User: What is the target, and where does the binder sit?

Expert: The target is an OB-fold protein from Streptomycetaceae. The site combines a partly hydrophobic face of beta strands with loops rich in arginine and cysteine. All structures and binding outcomes here are computational estimates, with nothing measured.

User: The target sequence is MPAAAAQPVPPPPLRYQRCGWCAAADFLPRALCRLCGSDDLAWEESAGSGYVHHAVAAPRADRRPGQHAVVVALDEGFHLPGVVVGAAARPVPVDARVRIVSVPGAGRRRPVFRLVRP

The starting design, a 93-residue minibinder with three helices, is SMEYGRPNFERVERRLLERMGATDPADVERLRELLEENARIKDDYLREMLELIAEAEGDEDEEAEREMERLERRVDRDLARVERSIRALRRAQ

Modelled complex:
């Protein structure tokens, strides 16, 4: 039982649906698989790891450094749009490994990721 | 390429045809069109949401948040329409 000065509140798990027919993964809750039409959908929890599938390439002159809008491909096979934070390095490379650090919830609409060091 | 997470249509189509049985070629083409539309709606969602996030002025940009909610409602309606069409096609088999 490790002793720490304070235990951080764990983020809520990142949940998604997996189709039992075609194995498609999707973040948005649906009644039917959007790819094959099956209603055989199961809720699963993502480990929150993935890679940058797409990043905004064109800077805006008034943008603050250190945050980038991205689409992340989660290792489970679904995509999430969000931001990468906590890096001074520019730019965020496509294929960079990331881990989710904030799941959408009350008061926050976009996922937040951070780079995973190699 | 901007095509996020496209399915392996050959694998998915084969499973659908097996579960639905042999059907009229027009019904097979219609199913393919609906699955392509489903994938296109997802791709458009990811692209449009990325643009909104990139344009937002931080976490407190209420106008950007309203636009994101509007996008999400539109995508939900579009997906529900495609889902109804797929369900109707399956019942007709």
């Amino acid at each position: 039982m490790p002793a720490a000065a304070a235990q951080p509140v764990p983020p809520p798990p990142l949940r998604y649906q997996r189709c039992g027919w075609c194995a498609a993964a999707d973040f948005l809750p649906r009644a039917l698989c959007r790819l094959c039409g099956s209603d055989d959908l199961a809720w699963e929890e993502s480990a929150g790891s993935g890679y940058v599938h797409h990043a905004v390439a064109a800077p805006r002159a008034d943008r603050r450094p250190g945050q980038h809008a991205v689409v992340v491909a989660l290792d489970e096979g679904f995509h999430l749009p969000g931001v990468v934070v906590g890096a001074a390095a520019r730019p965020v490379p496509v294929d960079a490994r990331v881990r989710i650090v904030s799941v959408p919830g009350a008061g926050r609409r976009r996922p937040v990721f951070r780079l995973v060091r190699p | 390429s901007m095509e996020y997470g496209r399915p392996n249509f050959e694998r998915v189509e084969r499973r659908l045809l097996e579960r639905m049985g042999a059907t009229d070629p027009a019904d097979v083409e219609r199913l393919r069109e609906l699955l392509e539309e489903n994938a296109r709606i997802k791709d458009d969602y990811l692209r449009e949401m990325l643009e909104l996030i990139a344009e937002a002025e931080g976490d407190e940009d209420e106008e950007a948040e309203r636009e994101m909610e509007r996008l999400e409602r539109r995508v939900d309606r579009d997906l529900a329409r495609v889902e109804r069409s797929i369900r109707a096609l399956r019942r007709a088999q």

What does aspartate in place of the binder's Glu55 do?

Expert: Glu55, on helix 2, has no lasting target contact. Predicted affinity is about the same. Asp55 only grazes target Arg63, and the starting design remains the current lead, which changes only when a step improves on it.

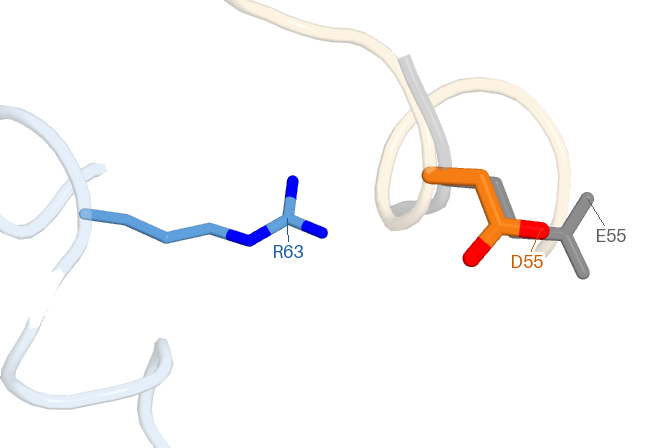
Aspartate in place of Glu55 near target Arg63, with the old side chain gray, the new one orange and target residues blue. Dashes in these pictures mark polar contacts in a single prediction; the discussion ignores those that don't recur across predictions.

User: And aspartate in place of Arg19?

Expert: This helix 1 arginine rests against target Trp21. The modelled interaction holds steady. The binder shifts, but Asp19 still meets Trp21, suggesting that this contact needs no positive charge.

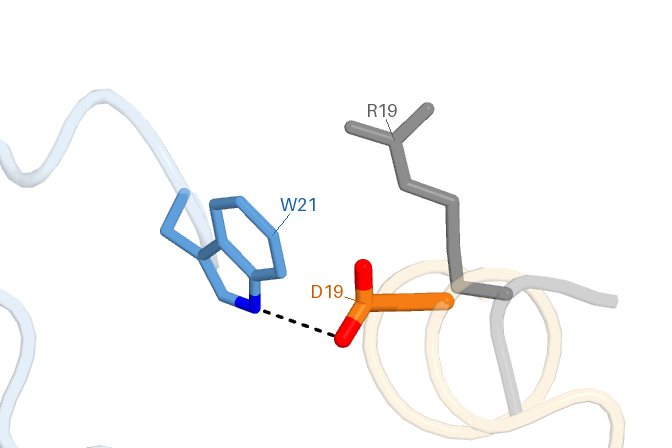
Aspartate in place of Arg19 by target Trp21, with the old binder overlaid on the new pose.

User: Suppose that mutation comes with methionine in place of Leu46 and leucine in place of Ile53?

Expert: On helix 2, Leu46 touches target His79 and Pro81, while Ile53 touches target Ala69, Pro81, Gly82 and Arg110. Predicted affinity hardly moves. In a shifted pose, Met46 adds target Val71 and Leu53 loses Ala69. Both remain hydrophobic, which probably suits the strand face.

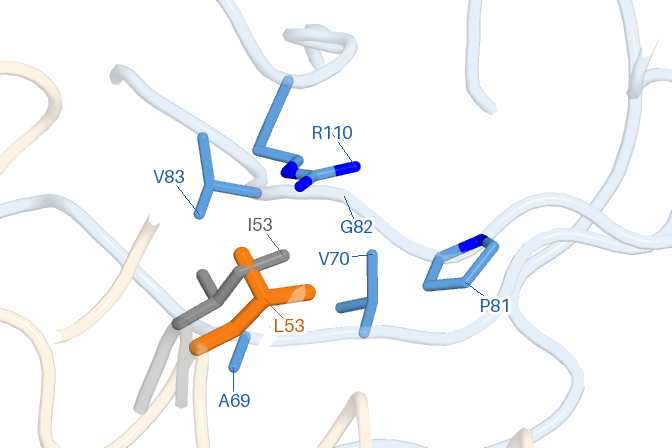
Leucine in place of Ile53 among target Ala69, Pro81, Gly82 and Arg110.

User: What about leucine in place of Ala54, aspartate in place of Glu65 and glycine in place of Ala80?

Expert: Ala54 on helix 2 meets target Val56; on helix 3, Glu65 meets target Arg109 and Ala80 grazes target Arg30. This step is a predicted loss. Leu54 adds target Ala69 and Asp65 forms a salt bridge with target Arg110, but binder Leu46 leaves target His79. Glycine may destabilize the helix, though no mutation is isolated.

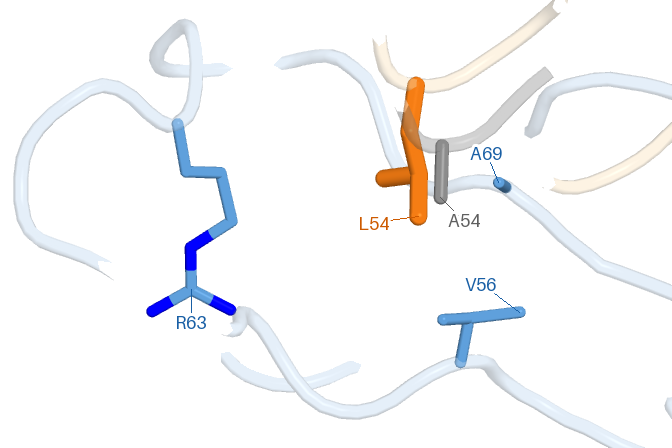
Leucine in place of Ala54 beside target Val56 and Ala69.

User: How about leucine in place of Pro7, methionine in place of Asn38 and aspartate in place of Ile53?

Expert: Pro7 on helix 1 touches target Leu35, Asn38 on helix 2 touches target Arg34, and Ile53 covers the strands. The modelled interaction gets weaker. The binder moves, Leu7 loses contact and Met38 meets target Leu35. Asp53 trades hydrophobic packing for salt bridges to target Arg63 and Arg110, plausibly a poor exchange, although the other mutations may contribute.

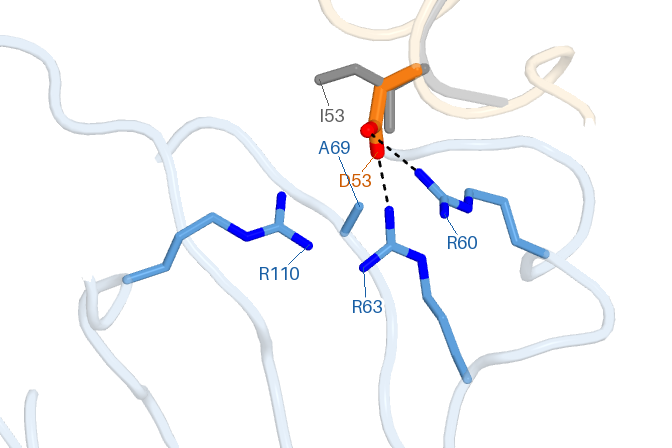
Aspartate in place of Ile53 near target Arg63, Ala69 and Arg110, with poses overlaid.

User: What happens with aspartate in place of Glu83?

Expert: From helix 3, Glu83 touches target Leu32 and forms a salt bridge with target Arg30. There is no clear predicted change. The shorter Asp83 keeps no steady contact, so that bridge seems dispensable here.

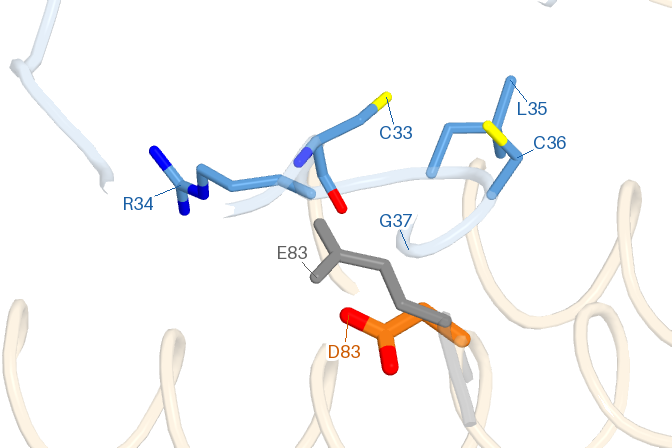
Aspartate in place of Glu83 near target Cys33 through Gly37, with poses overlaid.

User: And tryptophan in place of Ala56, phenylalanine in place of Arg87 and valine in place of Arg90?

Expert: Ala56, in a loop, has no stable partner. On helix 3, Arg87 brushes target Ala31, and Arg90 brushes target Gly37 and Asp39. Predicted affinity is lower. Trp56 reaches target Val83 and Arg110, and Phe87 meets target Leu32, while Val90 holds nothing. Removing positive charge near Asp39 may outweigh the added packing, but the effects cannot be separated.

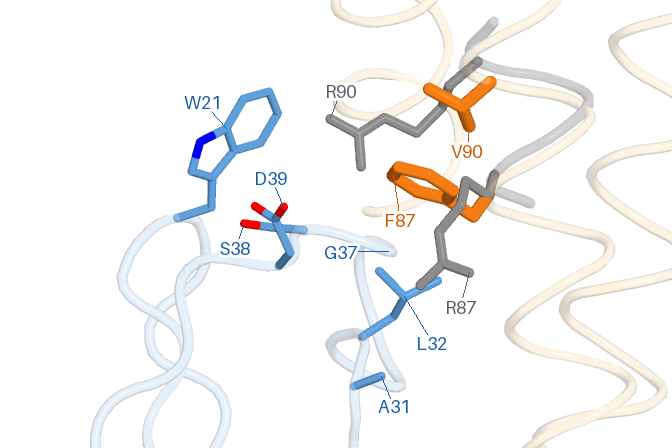
Phenylalanine in place of Arg87 and valine in place of Arg90 near target Leu32, Gly37 and Asp39.

User: What about threonine in place of Gly5, tyrosine in place of Asp76 and serine in place of Ile86?

Expert: Gly5, in the opening loop, grazes target His79. On helix 3, Asp76 pairs with target Arg30 and Ile86 lacks a steady contact. The modelled interaction is about as strong. Thr5 meets target Arg34, Tyr76 lies against target Leu28 and Pro29, and Ser86 skims target Leu32. New packing may offset the lost salt bridge.

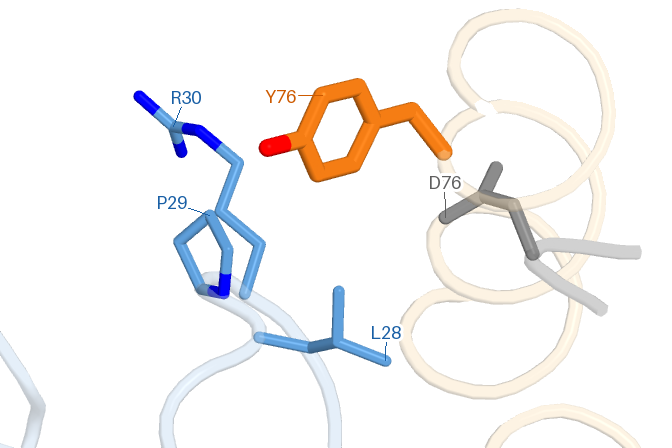
Tyrosine in place of Asp76 beside target Leu28, Pro29 and Arg30.

User: How does tyrosine in place of Ala54 fare?

Expert: Ala54 sits against target Val56. Predicted affinity stays level. The ring keeps the same partner, so there appears to be room for bulk but little reward.

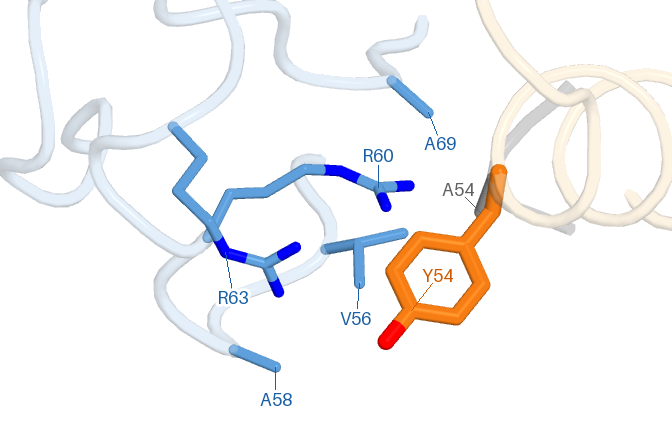
Tyrosine in place of Ala54 near target Val56.

User: And arginine in place of Asn38?

Expert: Asn38 lies against target Arg34. Neither a gain nor a loss is predicted. The binder shifts and Arg38 meets target Leu35, with new helix 1 contacts perhaps compensating for those lost.

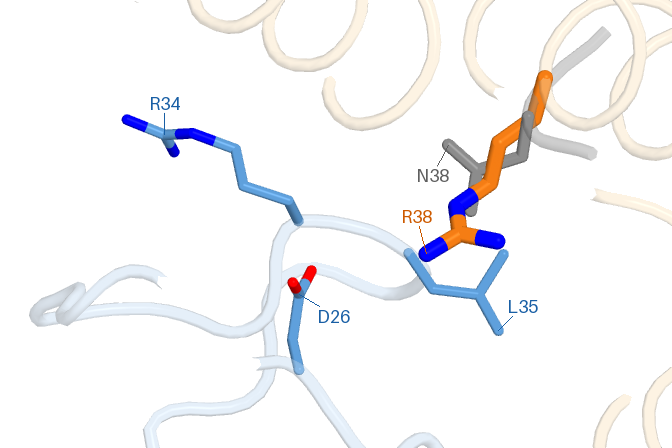
Arginine in place of Asn38 near target Arg34 and Leu35, with poses overlaid.

User: What does leucine in place of Pro7 do alone?

Expert: Pro7 touches target Leu35. The modelled interaction is essentially unchanged. Leucine preserves that hydrophobic contact, suggesting it does not by itself explain the earlier combined loss.

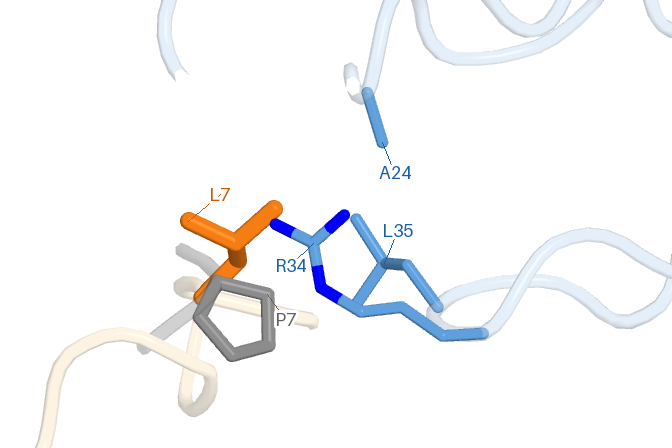
Leucine in place of Pro7 beside target Leu35.

User: And glutamate in place of Asp59?

Expert: Asp59, in the loop between helices 2 and 3, brushes target Arg108. Predicted affinity is higher, making this the current lead. Glu59 only grazes target Arg110. A longer acidic side chain may suit this arginine-rich loop, but the contacts do not establish why.

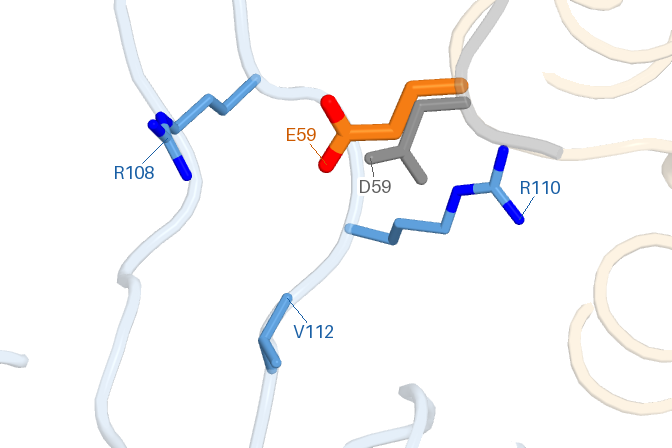
Glutamate in place of Asp59 near target Arg108 and Arg110.

User: With Glu59 carried forward, what about tyrosine in place of Ile86?

Expert: In the current lead, Ile86 touches target Leu32. Predicted affinity is similar. Tyr86 meets target Cys36 as the binder shifts, apparently exchanging one contact for another.

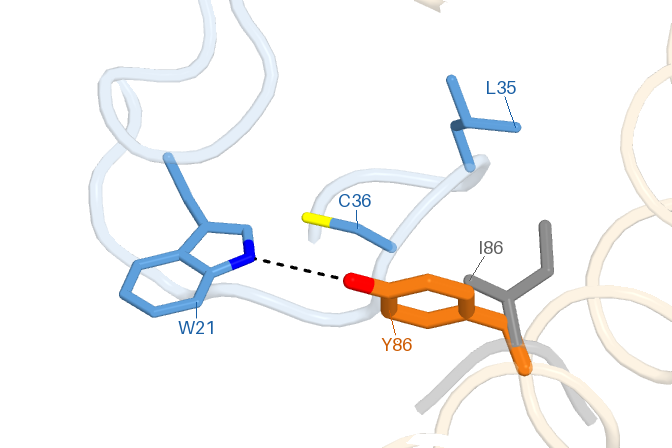
Tyrosine in place of Ile86 near target Cys36, with poses overlaid.

User: What follows from serine in place of Glu57?

Expert: This loop glutamate forms salt bridges with target Arg60 and Arg63. The modelled interaction barely changes. Ser57 has no lasting partner, so those bridges may contribute little, as is common when water competes for charged groups.

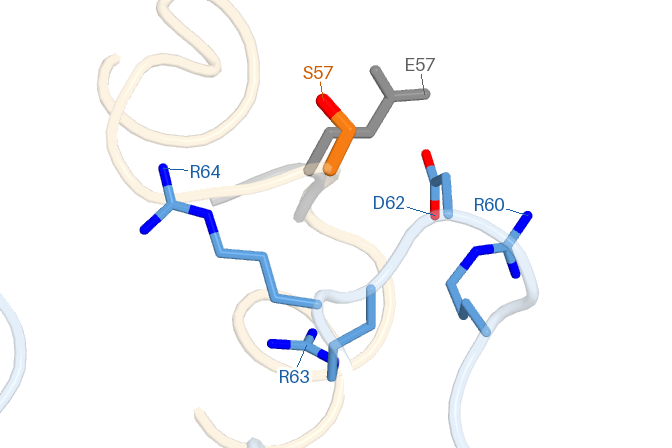
Serine in place of Glu57 near target Arg60 and Arg63.

User: And methionine in place of Leu50?

Expert: Leu50, on helix 2, nestles among target His54, Val56, Ala69, Val70 and Val71. Predicted affinity remains about equal. Methionine keeps those partners and adds target Ala55, so either hydrophobic side chain seems to fit.

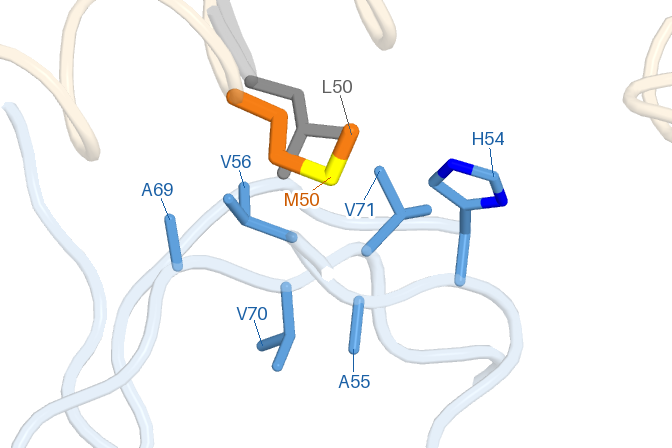
Methionine in place of Leu50 among target His54, Ala55, Val56 and Val71.

User: How about glutamate in place of Asn38?

Expert: Asn38 still rests on target Arg34. The predicted loss is large. Glu38 merely skims target Pro29, Arg30 and Ala31, and the displaced binder rearranges its contacts around target Leu35 and Cys36. Since arginine is tolerated in the starting design, length alone is an unlikely cause. Negative charge may fit poorly against this loop's backbone oxygens, despite the arginines nearby.

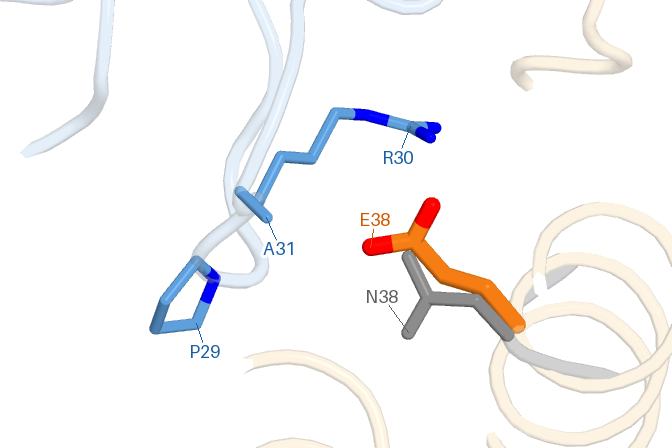
Glutamate in place of Asn38 near target Pro29, Arg30 and Ala31, with poses overlaid.

User: What about glutamate in place of Arg19, tyrosine in place of Lys42 and aspartate in place of Glu57?

Expert: Arg19 touches target Trp21. Lys42, on helix 2, pairs with target Asp26 and touches target Arg34, while Glu57 pairs with target Arg60 and Arg63. The modelled interaction gets stronger, and all three mutations join the current lead. Glu19 keeps Trp21, despite nearing the like charge of target Asp39, and Asp57 touches Arg63. Tyr42 lies against target Leu28 and Arg34. An aromatic ring may suit that arginine better than lysine does, but the credit belongs to the group.

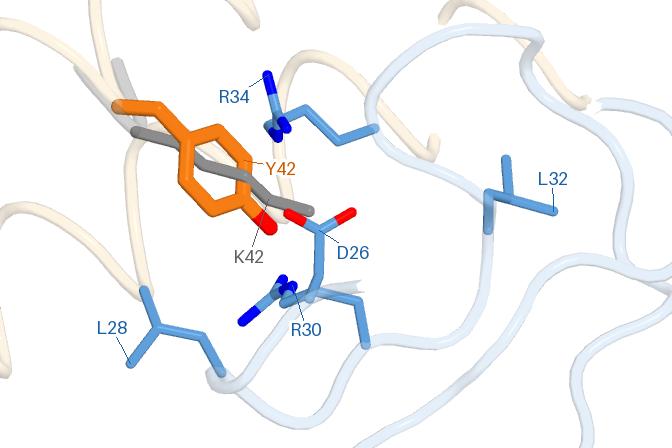
Tyrosine in place of Lys42 among target Asp26, Leu28 and Arg34.

User: And leucine in place of Pro7, leucine in place of Glu65 and lysine in place of Glu83?

Expert: Pro7 touches target Leu35, Glu65 brushes target Arg109 and Arg110, and Glu83 pairs with target Arg30 beside target Leu32. Predicted affinity is far lower. Leu7 only grazes its partner, Leu65 meets Arg109, and Lys83 meets target Leu32 and Arg34. Losing the salt bridge is tolerated with aspartate, so adding positive charge among arginines is a likelier cause, though this step does not isolate it.

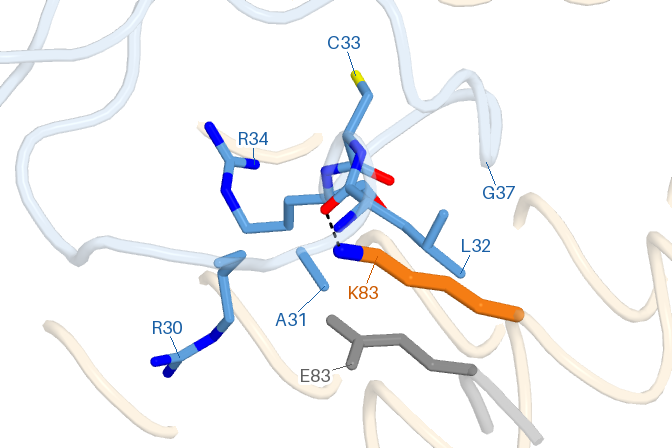
Lysine in place of Glu83 near target Arg30, Leu32 and Arg34.

User: What does valine in place of Asn8 do?

Expert: Asn8, on helix 1, has no steady target partner. The step brings a predicted gain and becomes the current lead. Val8 only brushes target Leu35, but binder Arg15 gains a hydrogen bond to the backbone of target Trp21, binder Leu16 meets that tryptophan, and binder Asn38 hydrogen-bonds to target Arg34. Other contacts disappear, including binder Tyr42 with target Leu28. The benefit may be indirect, through how helix 1 settles.

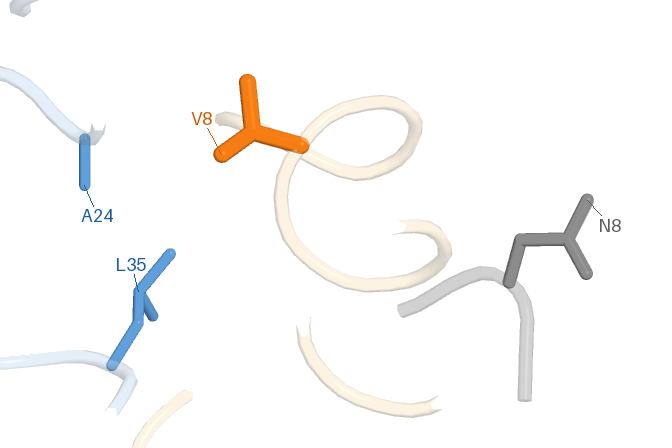
Valine in place of Asn8 near target Ala24 and Leu35, with poses overlaid.

User: Which design is best overall?

Expert: The current lead, carrying Val8, Glu19, Tyr42, Asp57 and Glu59, has far higher predicted affinity than the start and a confidently modelled interface. Its sequence is SMEYGRPVFERVERRLLEEMGATDPADVERLRELLEENARIYDDYLREMLELIAEADGEEDEEAEREMERLERRVDRDLARVERSIRALRRAQ

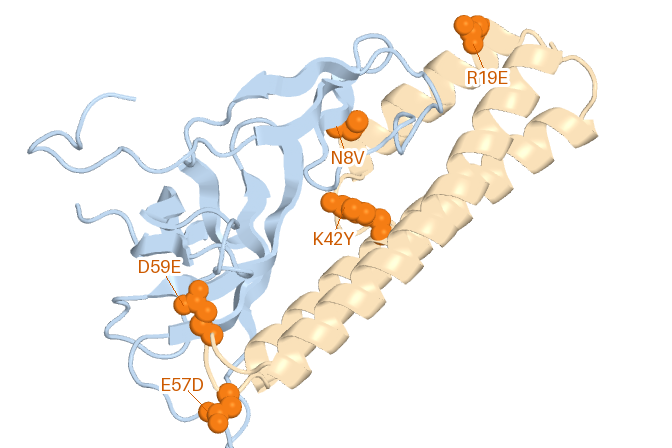
The final complex, with the target pale blue, the binder pale orange and mutated side chains as orange spheres.

User: What does this target want from a binder?

Expert: The predictions favor hydrophobic side chains at binder positions 46, 49, 50 and 53, covering the strands around target Val56, Val71 and Pro81, with binder Tyr4 alongside. Binder Val12, Arg15 and Leu16 hold the region around target Trp21 and Cys36, while neutral Asn38 and aromatic Tyr42 engage target Arg34.

They also favor complementary charge around that core: acids at binder positions 59 and 65 facing target Arg108 through Arg110, acids at 76 and 83 facing target Arg30, and arginines at 87 and 90 by the loop bearing target Asp39. Some individual salt bridges appear dispensable, whereas valine at 8 and glutamate at 59 each bring a predicted gain alone.

The clearest thing to avoid is glutamate at binder position 38. Combined mutations also argue, less certainly, against aspartate at 53, glycine at 80, lysine at 83 and hydrophobic replacements at 87 and 90.